Substitutions in a minibinder against a bacterial adenylyltransferase

A tyrosine stood out from a helix of the target, a protein adenylyltransferase from Eubacteriales, offering a broad aromatic ring beside a leucine and a methionine. A minibinder of 63 residues was modelled against this site and then varied. Every structure and outcome here reflects a computer's prediction of the interface, and none was measured at the bench.

Target sequence: MFSKYDVYTTVQSLYCYPDSDVLKNKLNIRDRNELKQAEEEITSLKQYMLMESPIKGRFSKTQLMNIHRFLFEDIYPFAGHIRREQISKGDTMFYPPHLIGQELDKVFAKLHSEKMLHETDRKCQIEYLSYIMSELNIIHPFREGNGRSIRELIRCMALHYGFTLDWSCVDRDTMLDAAVKSVVDDRAFCDVIVECVVEGYGITIPPRFSAFQRPPHLCCSFHLPSLRSDLCCLKLCACRSAAVRPPSYRRTSVRR

Starting binder sequence: SRPEKQIKTLILLVKFKLDKVPDPGSDKAKQYRAILETADRMIKNGDDPEDINKQGVQMLLAV

This is the structural model for those sequences.
Amino acid sequence: MFSKYDVYTTVQSLYCYPDSDVLKNKLNIRDRNELKQAEEEITSLKQYMLMESPIKGRFSKTQLMNIHRFLFEDIYPFAGHIRREQISKGDTMFYPPHLIGQELDKVFAKLHSEKMLHETDRKCQIEYLSYIMSELNIIHPFREGNGRSIRELIRCMALHYGFTLDWSCVDRDTMLDAAVKSVVDDRAFCDVIVECVVEGYGITIPPRFSAFQRPPHLCCSFHLPSLRSDLCCLKLCACRSAAVRPPSYRRTSVRR
Amino acid sequence: SRPEKQIKTLILLVKFKLDKVPDPGSDKAKQYRAILETADRMIKNGDDPEDINKQGVQMLLAV
């Protein structure tokens, strides 16, 4: 699960209680399983509240941080704040903390400069949702709650396009598998997104998406490999197994 | 049930937030107490758990 992270130092995590892997929290919970259960219960209620009253915005770093704050402000002191320590999960090393802010700005700047929000074709809309979701997931801006915060932003983008996503339509293992594949394939979430569409204003949902092939300029391109690898996790530098996901939109594309 | 579990979570969260309000006479504190009183009344009336959730959530969003 993307909710559990490794810290690469023998030094105590900035975010955990002394001599513990339990996150410091406003509930004063010191048991790992108790905190996990309380977190799940509170965030489930918060997600229900967001379905009634979504957090508005222009699809920005600030909106993502505000979503995270809303979900977690009653649980964690770090709610709504970009993390200050390096984290990884499995073979994925996420972005170094000092680069997160600027890399988030680049993702949202690209969203707007390429006018992705103006797209009217449902297949292209779903590809853009998967792309943004993949980019945000690789950055992993928060110490915990990245998946839930990113999914809510994507749900808001879908609402902007005129359709509703219900993330409960996909099980946890299917979502995790898509997230792992998204490290090298920014279309990895497309089928998950299609499965989660529950209703749109007269818009037909494509029956099959996984066979759709995007134009080459959006894939990991050979001609931009150096920008991905310079700060990537060596174990998860997608470059070693396939064409590098292009930093075609920036020169220092990747710390994963 | 999931609706009943969510009502319990709502009540516990509202109690937790109320405890952190500095002024117990403030409008915010009054709003939290109104949520708890409304939820208690609806539970005792045997109202549909989905209706209790919807009412409690709408009140909490308004705080």

The tyrosine was the target's Y48. Along the binder's first helix, K5, Q6, T9 and L10 together covered target E41, L45 and Y48. Farther along, F16 reached the target's loop residues K26 and L27, while L13 and K17 met target D74, the lysine through a salt bridge. From the binder's third helix, V57, L60 and L61 gathered around target M49. Each design was made from the best sequence so far, called the parent sequence, and compared with it.

The first design changed V to S at position 57 and was expected to reduce affinity. Valine had rested against target Y48 and M49, whereas the smaller, polar serine kept only Y48. Contacts shifted elsewhere too, but losing nonpolar cover over the methionine was a plausible cost. The parent sequence stayed as it was.

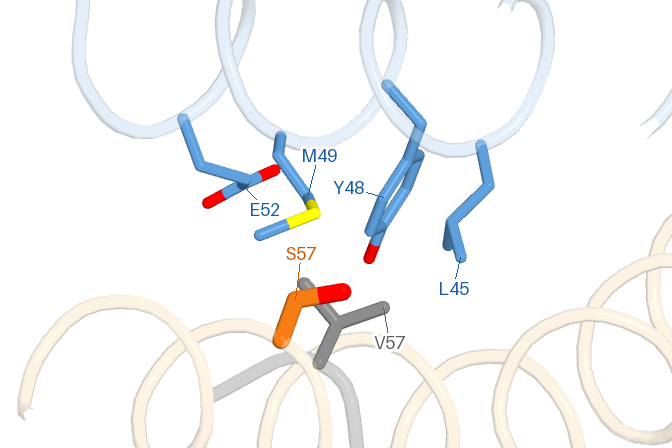
V to S at binder position 57, with the old side chain in gray, the new one in orange, and target L45, Y48, M49 and E52 in blue. Throughout, dashed lines are the polar contacts of just the one model drawn; some don't hold up in repeat predictions, and the text doesn't count them.

Three substitutions came next, P to F at position 3, K to R at position 8 and N to I at position 53, and together they were expected to enhance affinity. On the third helix, I53 settled against target Y48, which asparagine had only grazed. On the first, F3 brushed the same ring, R8 made no lasting contact, and Q6 lost target L45. A nonpolar side chain against the tyrosine seemed the likeliest benefit, though no substitution was tested alone. All three were carried forward.

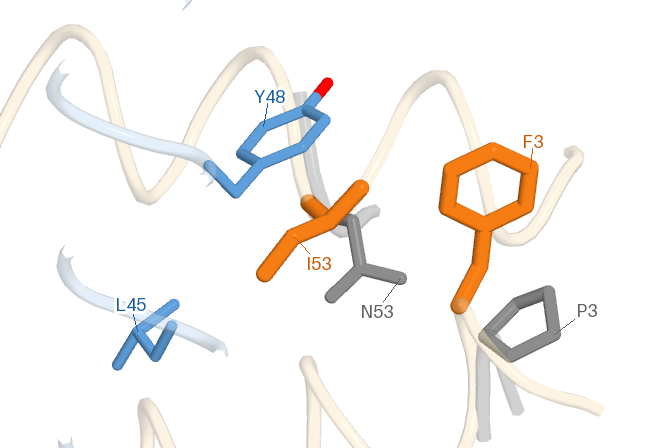
N to I at position 53 and P to F at position 3, with target L45 and Y48.

Changing K to A at position 17 was expected to reduce affinity sharply. The lysine had lain against target D74 and paired with its negative charge. Alanine, short and neutral, did neither, and binder T9 also lost target E41. The charge pair probably helped anchor the first helix, and the lysine was retained.

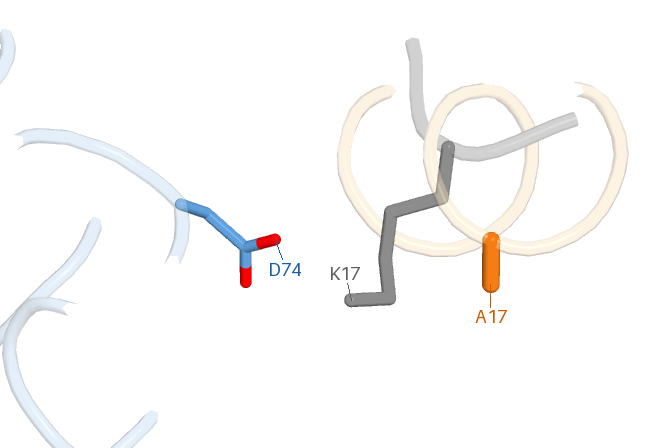
K to A at position 17, with target D74.

The next design combined T to I at position 9, V to E at position 57 and L to M at position 61, for a large expected reduction in affinity. In the parent sequence, T9 touched target E41, I42 and L45, while V57 and L61 shared target M49. The variant could not be placed reliably on the target, leaving no new contacts to show which substitution was responsible.

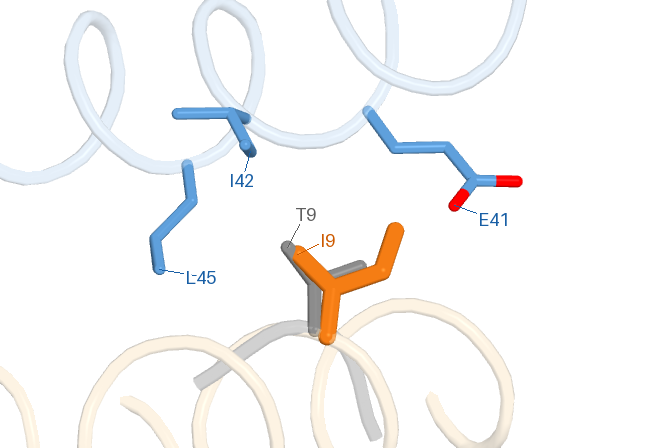
T to I at position 9, overlaid on the parent's pose, with target E41, I42 and L45.

On its own, T to I at position 9 was also expected to reduce affinity greatly. Again no dependable binding arrangement emerged, so this substitution was enough to cause such a loss. Both residues branch close to the backbone, but isoleucine is larger and lacks a hydroxyl. The space between target E41, I42 and L45 may have required threonine's size or polarity. T9 stayed.

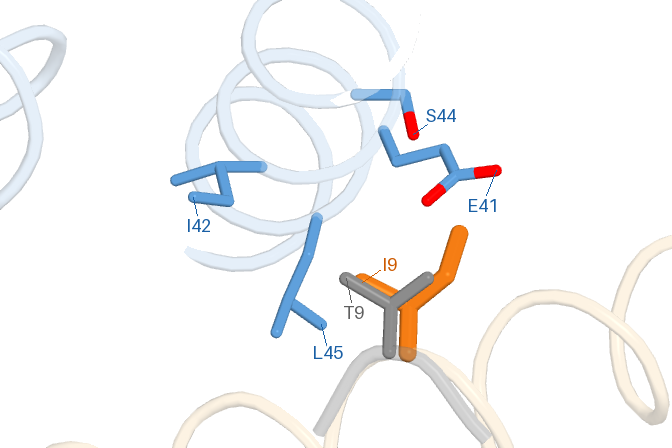
T to I at position 9, with target E41, I42, S44 and L45.

A design with K to Y at position 17, I to W at position 53 and L to M at position 61 was expected to reduce affinity severely. Its placement was uncertain. Tyrosine could not supply lysine's charge to target D74, and tryptophan may have been too bulky beside target Y48, but neither effect could be separated from the change beside target M49, S53 and F70. None was kept.

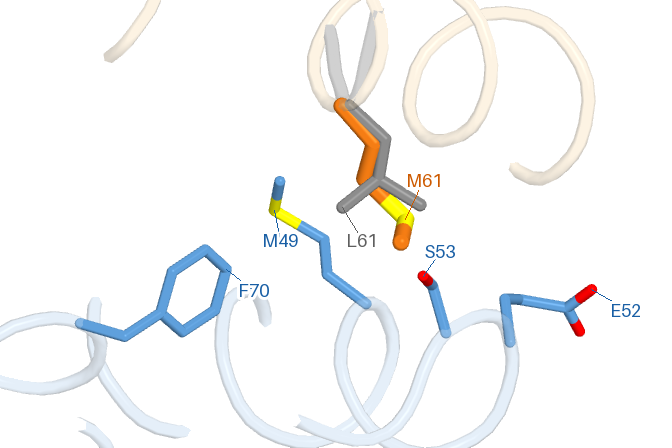
L to M at position 61, overlaid on the parent's pose, with target M49, E52, S53 and F70.

The substitution of Q to L at position 6 was expected to enhance affinity. Glutamine on the first helix had contacted only target Y48, while leucine reached S44, L45 and Y48. Exchanging a polar amide for a branched hydrocarbon probably gave a better match to this largely nonpolar patch. This design became the parent sequence.

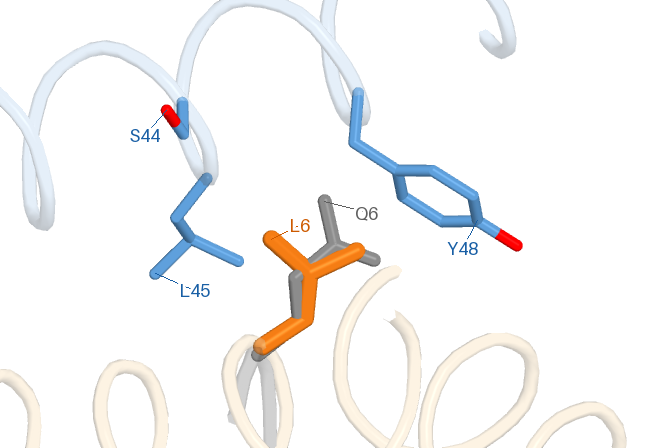
Q to L at position 6, with target S44, L45 and Y48.

With R to W at position 2, affinity was expected to stay about the same. Arginine, near the binder's amino terminus, had skimmed target Y48, and tryptophan lay against both Y48 and target F222. The added contacts did not explain the lack of a gain, and arginine remained.

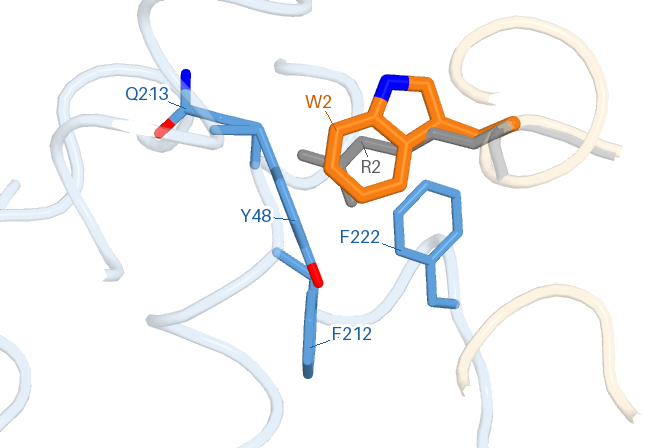
R to W at position 2, with the parent overlaid on the new pose beside target Y48, F212, Q213 and F222.

Together, K to R at position 17, V to L at position 57 and L to A at position 61 were expected to reduce affinity. Arginine preserved the salt bridge to target D74 but came near target K46, another positive charge. L57 added target L45 to the contacts valine had made, while A61 gave up target M49 and S53. Binder L60 also lost M49, and L6 lost target S44. Repulsion or thinner cover over the methionine could have contributed, and the design was set aside.

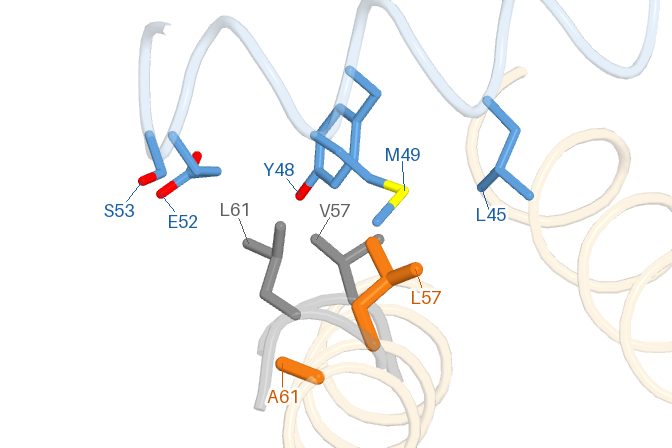
V to L at position 57 and L to A at position 61, with target L45, Y48, M49, E52 and S53.

Changing V to N at position 57 reduced the expected affinity. Asparagine held on to target M49 but lost Y48, and binder L61 shifted from target S53 to F70. The polar amide apparently spanned the tyrosine and methionine less well than valine, which stayed in place.

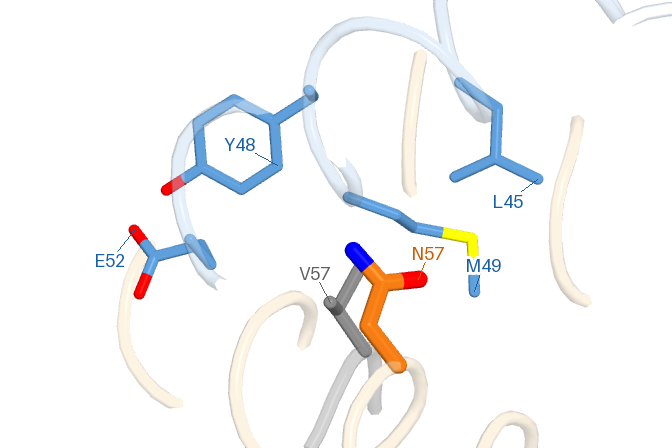
V to N at position 57, with target L45, Y48, M49 and E52.

For K to I at position 20, little change in affinity was expected. This first-helix lysine had only glanced off target K26, and isoleucine found no steady partner, suggesting a position at the margin of the interface. The substitution was not adopted.

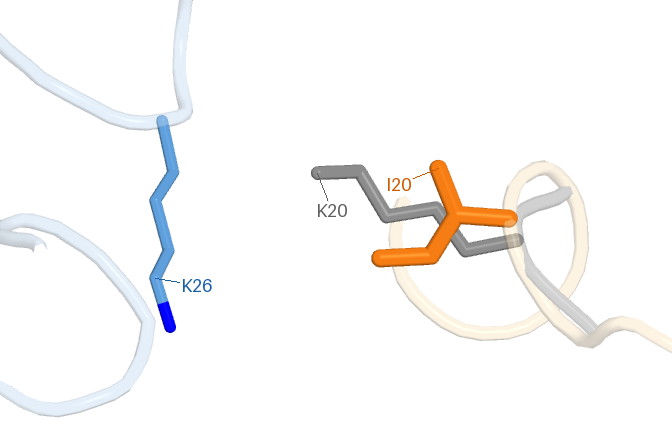
K to I at position 20, with target K26.

Another design changed F to Q at position 16, V to H at position 57 and L to Q at position 60, and was expected to reduce affinity greatly. The original side chains had provided nonpolar contact with target L27, Y48 and M49. With more polar residues at all three positions, the binder had no reliable placement. The individual costs were unknown, and the parent sequence stood.

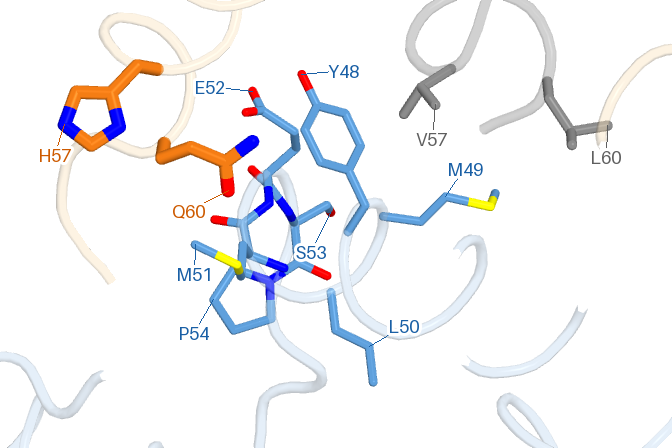
L to Q at position 60 and V to H at position 57, overlaid on the parent's pose, with target residues Y48 through P54.

The substitution of V to S at position 57 was then made in the current parent sequence, where it was expected to enhance affinity. This time serine touched both target Y48 and M49. Binder K17 added close contact to its salt bridge with target D74, and L61 moved from target S53 to F70. Since the first design, the binder had acquired F3, L6, R8 and I53, which may have seated the helices so that a smaller residue fitted. A substitution's effect could evidently reverse with its surroundings. Serine was carried forward.

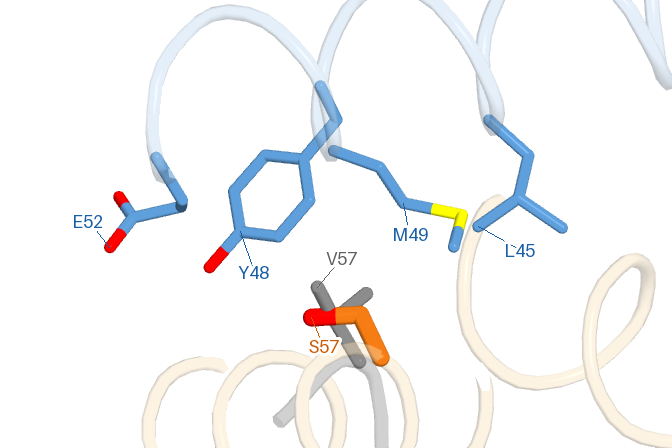
V to S at position 57 in the later parent sequence, with target L45, Y48, M49 and E52.

Changing L to E at position 10 brought a steep reduction in expected affinity. Glutamate still touched target L45, as leucine had, but binder S57 lost both target Y48 and M49. Burying a charge against a hydrocarbon is costly, and here it may have disturbed the seating of the third helix as well. Leucine was kept.

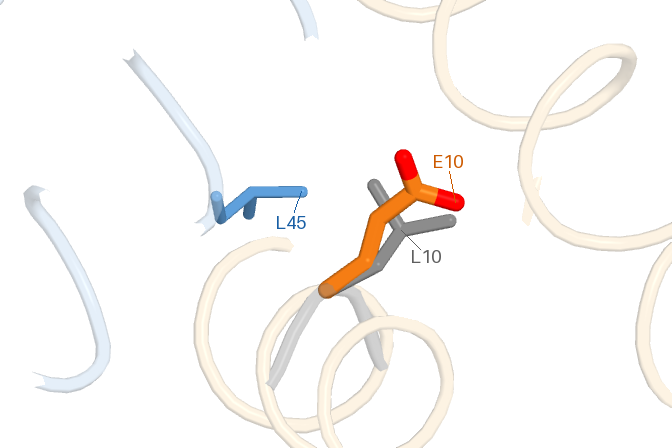
L to E at position 10, with target L45.

The combination of R to K at position 2, L to A at position 13 and L to M at position 60 was expected to reduce affinity by a wide margin. L13 had stretched between target I42 and D74, whereas alanine merely grazed target L45. K2 had no stable contact, and M60 kept target M49. Elsewhere, binder S57 lost M49 and K54 gained target E52. A gap at position 13 was a plausible cause, although it was not isolated, and the design was dropped.

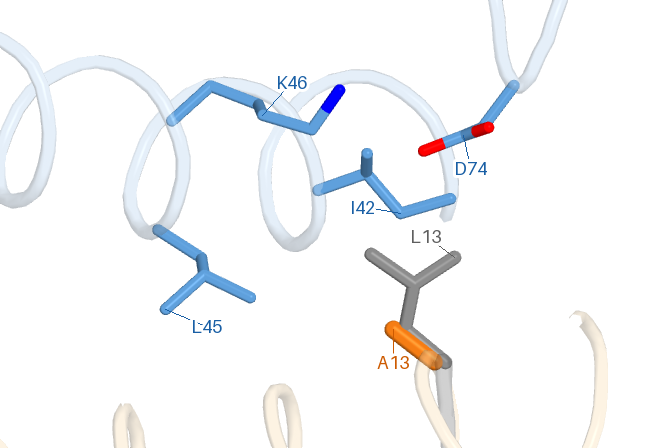
L to A at position 13, with target I42, L45, K46 and D74.

The best design overall carried P to F at position 3, Q to L at position 6, K to R at position 8, N to I at position 53 and V to S at position 57. Its interface was predicted with confidence, and its expected affinity was far above that of the starting binder.

Final binder sequence: SRFEKLIRTLILLVKFKLDKVPDPGSDKAKQYRAILETADRMIKNGDDPEDIIKQGSQMLLAV

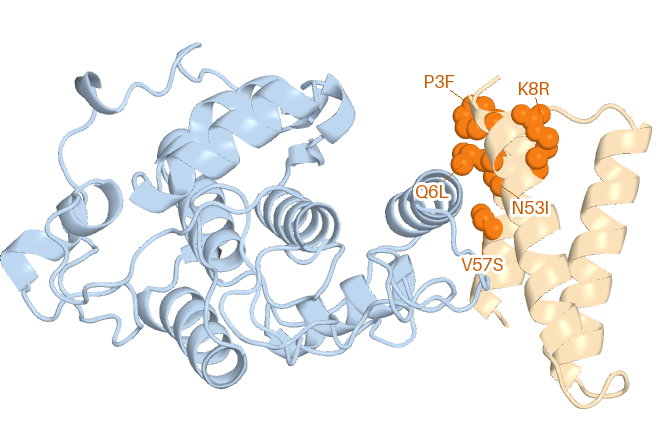
The final complex, with the target in pale blue, the binder in pale orange and the side chains that differ from the start as orange spheres.

The predictions favored nonpolar cover over the target's L45, Y48 and M49, supplied by binder leucines at 6, 10, 60 and 61 and isoleucine at 53. On the first helix they also favored threonine at 9 and lysine at 17, opposite target D74. Leucine at 13 and phenylalanine at 16 completed the interface, though these positions, like 53, 60 and 61, were only varied in combination. Position 57 did best with a small residue touching both target Y48 and M49, first valine and later serine, while nonpolar replacements at 2 and 20 offered no clear benefit. The predictions argued against isoleucine at 9, a negative charge at 10, loss of the positive charge at 17 and asparagine at 57, and more tentatively against shrinking the nonpolar interface residues or making several of them polar at once.